# Editing a minibinder against ribosomal protein bL9

The starting design is a 69-residue helical minibinder that rests its second and third helices against large ribosomal subunit protein bL9 from Buchnera aphidicola.

Target sequence: MKVILLHALEKLGKKGQLITVKNGYARNYLIPLEKALLATSENIKIFEKKRLFEEQQEAKKIDYANSRIKAIKLIGAIIFFMKSSKKRKIFGSIGVKDISKQLISLGLLIKKNEIKLPNGLLHYLGSHTVLFTPYKNISTEFKVVILSK

Starting design: QEFEEAFKEALDFLEKNGASEEIKEVLRELYERYKKNVDDALGTRSKARYFKLFQKQLKLIVEAVKEQQ

This is the structural model for those sequences.
Amino acid sequence: MKVILLHALEKLGKKGQLITVKNGYARNYLIPLEKALLATSENIKIFEKKRLFEEQQEAKKIDYANSRIKAIKLIGAIIFFMKSSKKRKIFGSIGVKDISKQLISLGLLIKKNEIKLPNGLLHYLGSHTVLFTPYKNISTEFKVVILSK
Amino acid sequence: QEFEEAFKEALDFLEKNGASEEIKEVLRELYERYKKNVDDALGTRSKARYFKLFQKQLKLIVEAVKEQQ
């Protein structure tokens, strides 16, 4: 009996692979537990259409993330003016809320959870590297520059 | 061309108003970044968008120096 795997199964194959198995194994285990579909021409077409749709949605998410990274790289740095002591420590701190607010004012659609501060809140004058992660495994660095008021 | 004129006017303002070398270096780095992106741009919409963003960042710098007066 030919079946389409709905998931990667150890020793059987990958998701979407067409395999031949014993009839009892398909009828009593794979199909009832939704691990595979009977490989009819209709089921093959349905599965291929679903797979293609999922691939297109993932590609759209990646393209959108990359376009947002291009926008961040264009800006390259955002600038804050803060009152500071002689020891270059600012009064207060700069966090993800402050950074996202300034990026939004520059016309970027940014969420606070997309910005990461590897060293925590910013307390000092100078250039700081922060991370923008618009999508899993897609990120870029940009600079936050804090200048004395 | 418009980028260079805006940069020179902002830099001249900063020099006349005693801005720190740190602020002036930030302005120079900003100009070089936007100039590179304009030179690499393929269309006029991208050029106009880059110039508008550059002007916004210049305004923040100029206003901060004015507030120090």

Below, residues numbered under 70 are the binder's, and all others are the target's. Arg33, Tyr34, Asn37 and Tyr50 gather around Leu74, while Leu53, Lys56 and Gln57 meet Leu106. Along the target's strands, Val26 and Ile61 touch Ile79, Ala64 touches Phe81, and Glu22 and Ile23 touch Leu147. Gln57 and Gln68 hydrogen-bond to the backbones of Ala77 and Ser148, respectively.

All structures and binding effects here are computed, not measured. Each candidate is built from the current lead, initially the starting design, and compared with it.

## Tyr34Trp and Lys56Leu

Q: What do Tyr34Trp and Lys56Leu do together?

A: The candidate is expected to be a weaker binder. Tyr34 lies against Leu74 and Lys56 against Leu106 in the lead, but the edited binder cannot be placed reliably. A bulkier ring or the lost charge could be responsible.

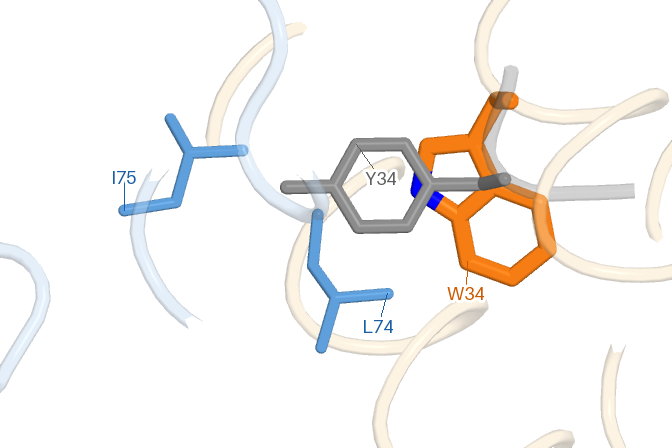
Tyr34Trp near Leu74 and Ile75, with the old side chain gray, the new one orange and target residues blue. The close-ups each come from a single predicted structure, whose polar contacts are dashed; the discussion ignores those that don't recur across predictions.

## Ile23Trp and Glu67Trp

Q: How does the binder take Ile23Trp with Glu67Trp?

A: Weaker binding is expected. Originally Ile23 meets Leu147 and Glu67 grazes Lys149. The tryptophans may be too large for these sites, though the resulting pose is too uncertain to tell.

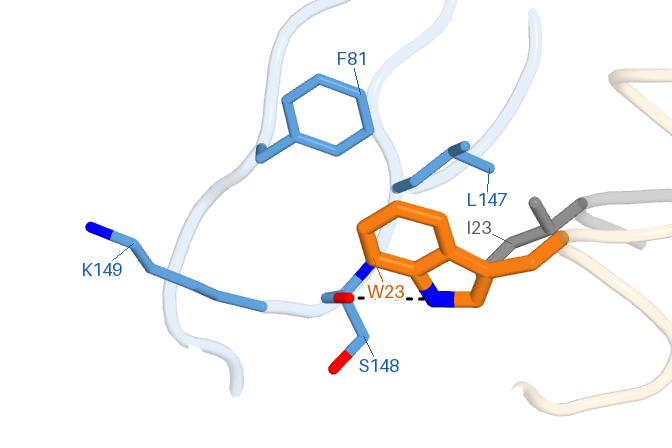
Ile23Trp beside Phe81, Leu147 and Lys149.

## Ala64Trp and Gln68Glu

Q: What follows from Ala64Trp and Gln68Glu?

A: This is expected to be a much weaker binder, with no dependable pose. Tryptophan might crowd Phe81 where alanine fits, and glutamate lacks the amide hydrogens glutamine can offer the Ser148 backbone.

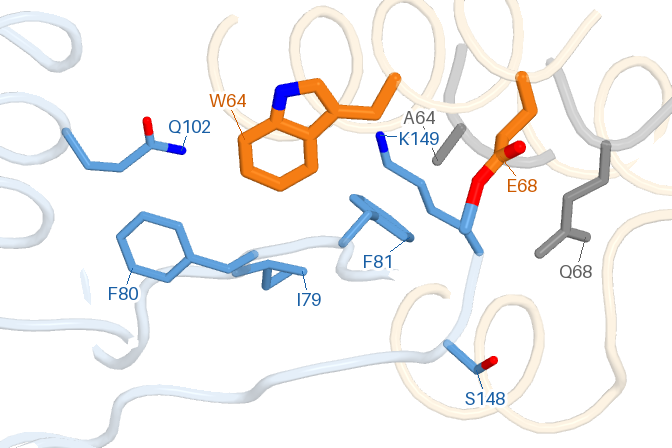
Ala64Trp and Gln68Glu near Phe81, Ser148 and Lys149.

## Val26Ala and Tyr50Asp

Q: How does Val26Ala fare alongside Tyr50Asp?

A: The pair is expected to weaken binding. Val26 covers Ile79 and Tyr50 covers Leu74, so both edits plausibly remove useful nonpolar surface. The new arrangement is too uncertain to confirm this.

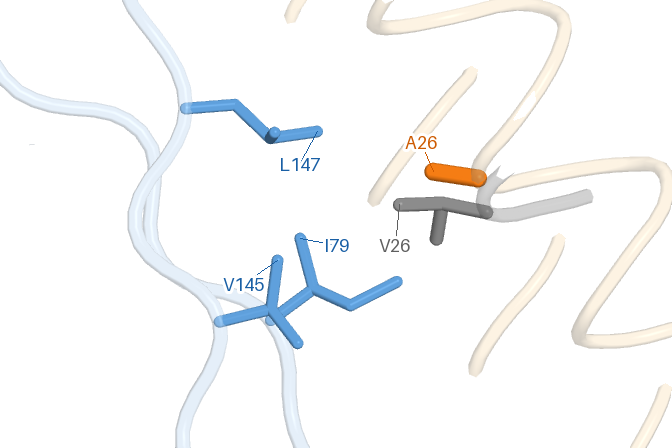
Val26Ala near Ile79, Val145 and Leu147.

## Ala64Gly and Gln68Ser

Q: What comes of Ala64Gly with Gln68Ser?

A: The candidate is expected to be a stronger binder and becomes the current lead. Gly64 only brushes Phe81, and Ser68 keeps the Lys149 contact without glutamine's bond to Ser148. Meanwhile Val65 reaches Phe81, Leu60 reaches Gln102, and Arg33 hydrogen-bonds to the Ile75 backbone. Smaller side chains may let the helix settle differently, but their contributions cannot be separated.

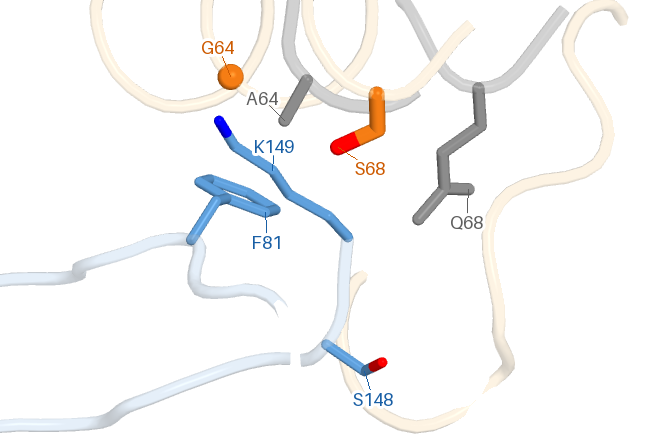
Gln68Ser and Ala64Gly near Phe81, Ser148 and Lys149.

## Asn37Trp and Gly64Thr

Q: What happens with Asn37Trp and Gly64Thr?

A: Much weaker binding is expected, and no trustworthy pose emerges. Both edits add bulk, at Asn37 beside Leu74 and at Gly64 beside Phe81, so crowding is a possible cause.

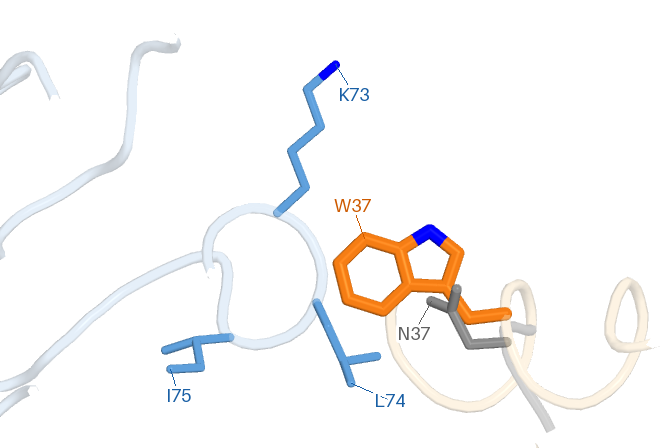
Asn37Trp near Lys73, Leu74 and Ile75.

## Leu53Ile

Q: What does Leu53Ile do alone?

A: Expected binding is about unchanged, so the lead stays. Isoleucine, which branches nearer the backbone, touches Leu74, Ile75 and Leu106 more lightly than leucine. Ile23 loses Leu147 and Gln57 loses Ile75, perhaps offset by Val26 reaching Leu147 and a Glu22–Arg88 salt bridge.

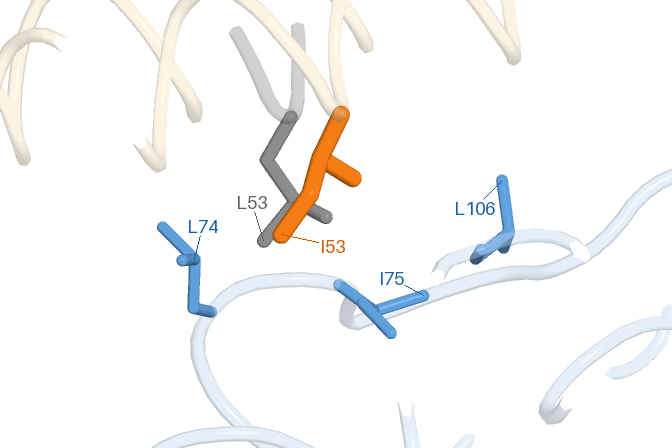
Leu53Ile among Leu74, Ile75 and Leu106.

## Tyr34His and Leu53Tyr

Q: How do Tyr34His and Leu53Tyr combine?

A: They are expected to give a weaker binder. Both new rings rest on Ile75, giving up Leu74 and, for position 53, Leu106. Arg33 loses its backbone bond and Gln57 its nonpolar contacts. These losses apparently outweigh the gains, which include Asn37 bonding to the Leu74 backbone.

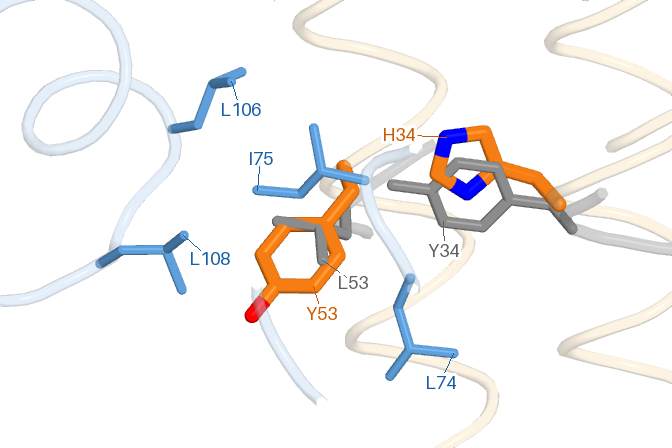
Leu53Tyr and Tyr34His near Leu74, Ile75 and Leu106.

## Leu60Thr

Q: What is the effect of Leu60Thr?

A: Stronger binding is expected, and this becomes the current lead. Leucine presses against Gln102 and Leu106, whereas threonine only skims Ile79, Phe81 and Gln102. A smaller, more polar residue may suit the spot beside Gln102. The Glu22–Arg88 bridge forms too, but it also appears in candidates that bring no gain.

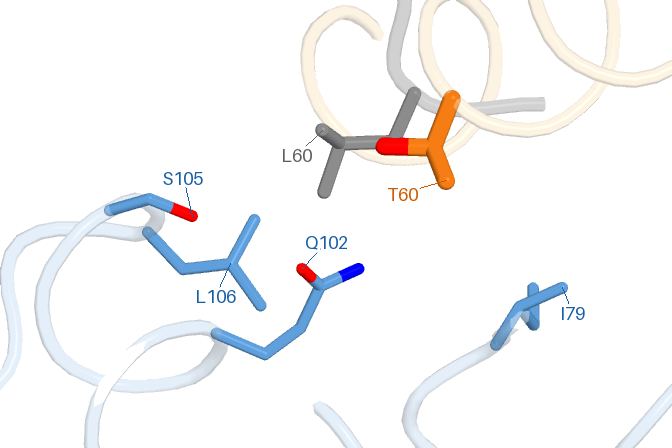
Leu60Thr near Ile79, Gln102 and Leu106.

## Tyr34Leu and Ser68Gly

Q: Where do Tyr34Leu and Ser68Gly take the design?

A: It is expected to become a much weaker binder. Leu34 has no lasting hold on the target where tyrosine meets Leu74, and Gly68 retains little of serine's contact with Lys149. Gln57 also shifts from Leu106 to Ile75. Either shortened side chain could contribute.

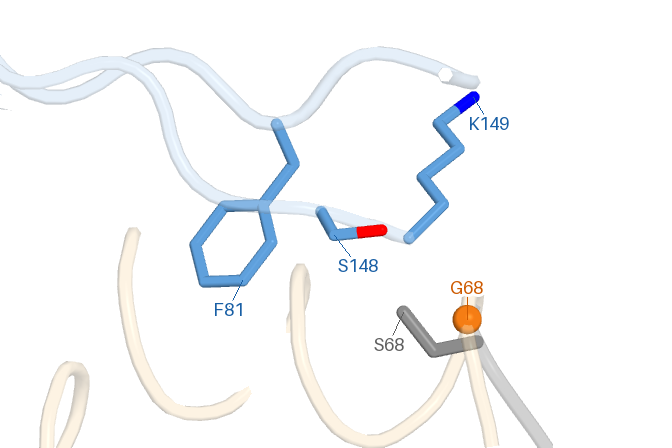
Ser68Gly near Phe81, Ser148 and Lys149.

## Tyr34Phe

Q: What does Tyr34Phe do by itself?

A: This candidate is expected to bind more weakly. Phenylalanine keeps Leu74 and adds Ile75, while Gln57 gains a bond to the Ile75 backbone. The contacts do not explain the decline, but the isolated edit suggests that tyrosine's hydroxyl matters.

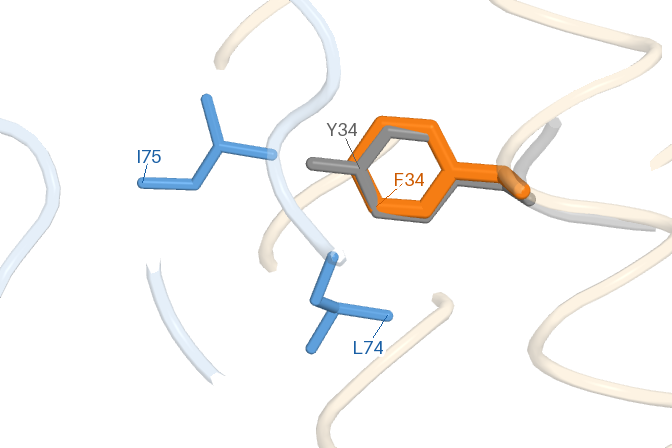
Tyr34Phe beside Leu74 and Ile75.

## Lys56Leu and Val65Ile

Q: What results from Lys56Leu with Val65Ile?

A: A much weaker binder is expected. Leu56 still meets Leu106, but Gln57 no longer does, and Ile65 touches Phe81 less than valine does. Both candidates carrying Lys56Leu decline, which casts suspicion on that edit without isolating it.

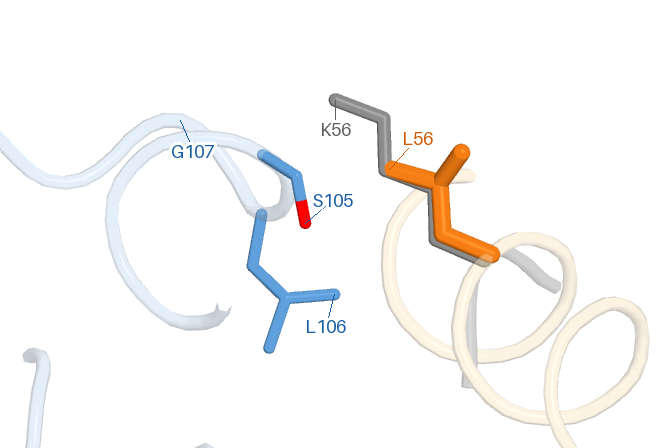
Lys56Leu near Ser105, Leu106 and Gly107.

## Leu30Met

Q: How does Leu30Met compare?

A: Binding is expected to stay about level, and the lead is kept. Leucine makes no consistent target contact, and methionine just reaches Ile79, apparently too lightly to matter.

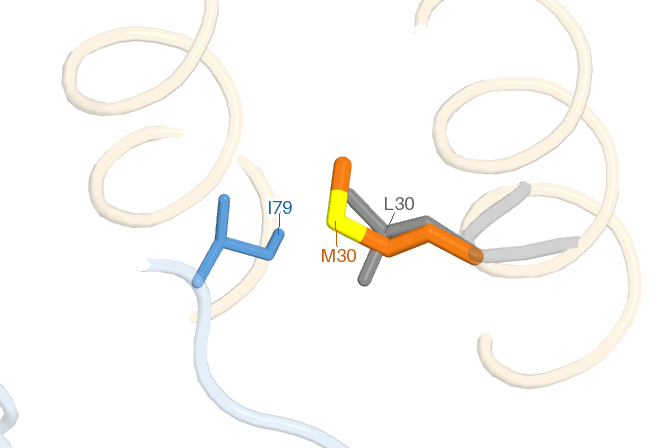
Leu30Met beside Ile79.

## Gln57Asn

Q: What happens with Gln57Asn?

A: The candidate is expected to be a far weaker binder. Glutamine hydrogen-bonds to the Ala77 backbone and leans on Leu106. Asparagine, one carbon shorter, loses the bond and only grazes Ile75, Ala77 and Leu106, while Val65 leaves Phe81. The amide probably needs glutamine's reach.

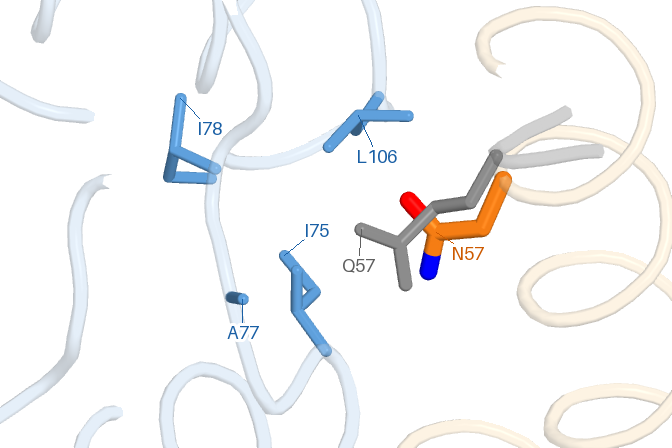
Gln57Asn near Ile75, Ala77 and Leu106.

## Tyr34Phe and Gln57Val

Q: How does Tyr34Phe fare with Gln57Val?

A: Together they are expected to weaken binding. Phe34 keeps Leu74, and Val57 meets Ile75 and Leu106 but cannot replace glutamine's bond to Ala77. The Glu22–Arg88 bridge goes, although Tyr50 gains a bond to Lys70. Tyr34Phe is unfavorable alone, so valine's share is unclear.

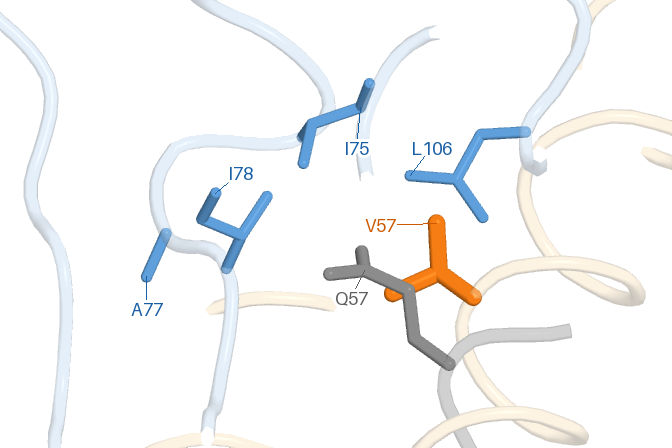
Gln57Val near Ile75, Ala77 and Leu106.

## Ser46Ile and Leu53Ile

Q: What does pairing Ser46Ile with Leu53Ile do?

A: This is expected to be a stronger binder, and it becomes the current lead. Ile53 sits against Ile75 and Leu106, where Leu53 now only brushes Leu74 and Leu106. Val26 gains Val145, Arg33 gains Leu74 and Tyr34 gains Ile75, though Val65 loses Phe81. Neither residue at 46 holds the target. Since Leu53Ile is neutral in an earlier lead, the gain may depend on Ile46 acting indirectly, or on the presence of Thr60.

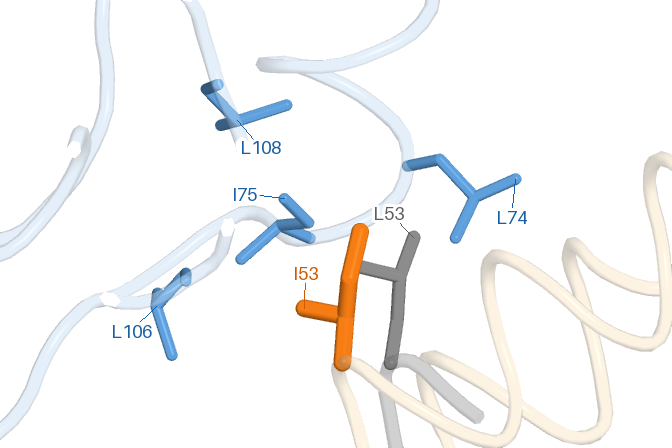
Leu53Ile near Leu74, Ile75 and Leu106.

## Leu42Gly

Q: What follows from Leu42Gly in the binder's loop?

A: Weaker binding is expected. Leucine's faint contact with Leu74 disappears, and Tyr34, Val38 and Tyr50 lose Ile75, Leu74 and Ala71, respectively. Glycine may loosen a loop that positions these neighbors.

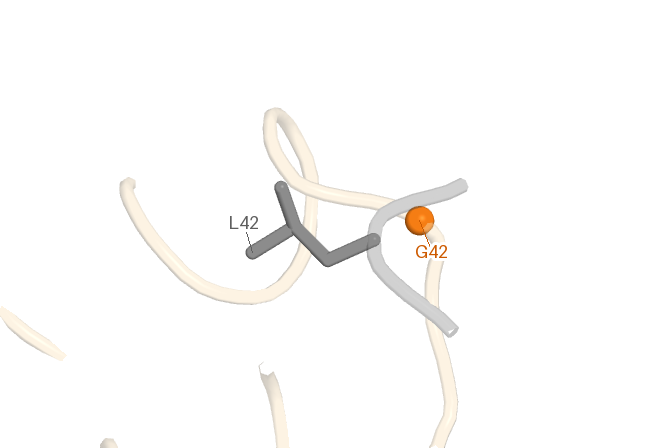
Leu42Gly, with the old binder laid onto the new pose and no target residue close enough to draw.

## Asn37Met and Ile53Glu

Q: How do Asn37Met and Ile53Glu affect the design?

A: They are expected to make it a much weaker binder. Met37 still touches Leu74 but lacks asparagine's bond to its backbone. Glu53 keeps little contact with Ile75 and Leu106, likely poor surroundings for a charge. Arg33's backbone bond and Tyr34's contact with Leu74 also vanish. Either edit could be responsible.

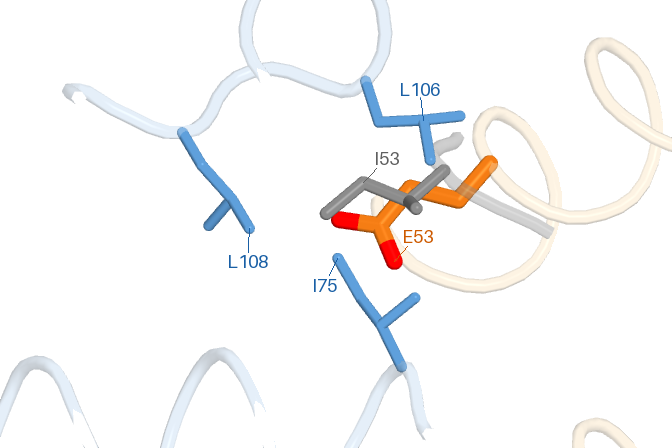
Ile53Glu near Ile75, Leu106 and Leu108.

## Asp39Arg

Q: What does Asp39Arg do?

A: The expected result is a weaker binder. Neither side chain stays in contact with the target, yet Arg33 and Val38 lose Leu74, and Tyr34 loses Ile75. Reversing the charge may reshape the loop.

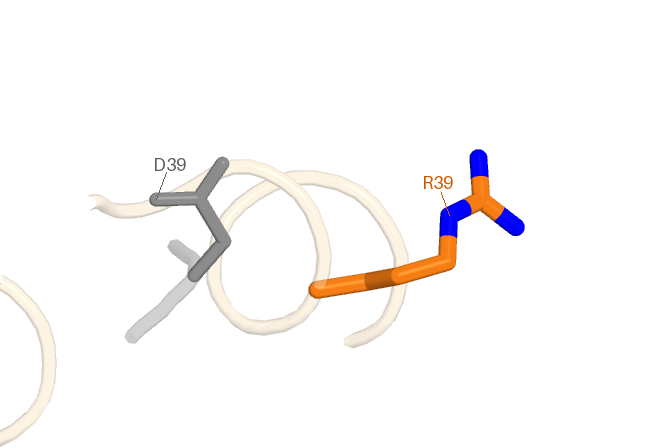
Asp39Arg, with no target residue close enough to draw.

## The final design

The best design carries Ser46Ile, Leu53Ile, Leu60Thr, Ala64Gly and Gln68Ser. It is expected to be a much stronger binder than the start, and its interface is predicted with confidence.

Final sequence: QEFEEAFKEALDFLEKNGASEEIKEVLRELYERYKKNVDDALGTRIKARYFKIFQKQLKTIVEGVKESQ

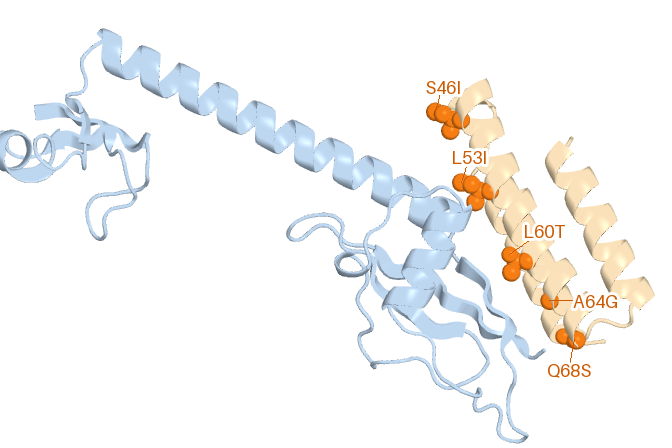
The final complex, with the target pale blue, the binder pale orange and side chains that differ from the start as orange spheres.

## What this target wants

The predictions favor nonpolar cover for the target's exposed hydrophobic residues. Tyr34, Val38 and Tyr50 surround Leu74, Ile53 spans Ile75 and Leu106, and Ile23, Val26 and Ile61 cover the strands around Ile79 and Leu147.

They also favor polar side chains that reach the target's backbone: Gln57 most clearly, to Ala77, along with Arg33 to Ile75, Asn37 to Leu74 and Lys56 to Ser105. Glu22 and Glu67 add salt bridges to Arg88 and Lys149. Small residues suit position 60 and, as a pair, 64 and 68.

Single edits argue against shortening Gln57, removing Tyr34's hydroxyl, or disturbing the loop at Asp39 and Leu42. Paired edits, less conclusively, warn against tryptophan at the interface, leucine at 56, and a charge or ring at 53.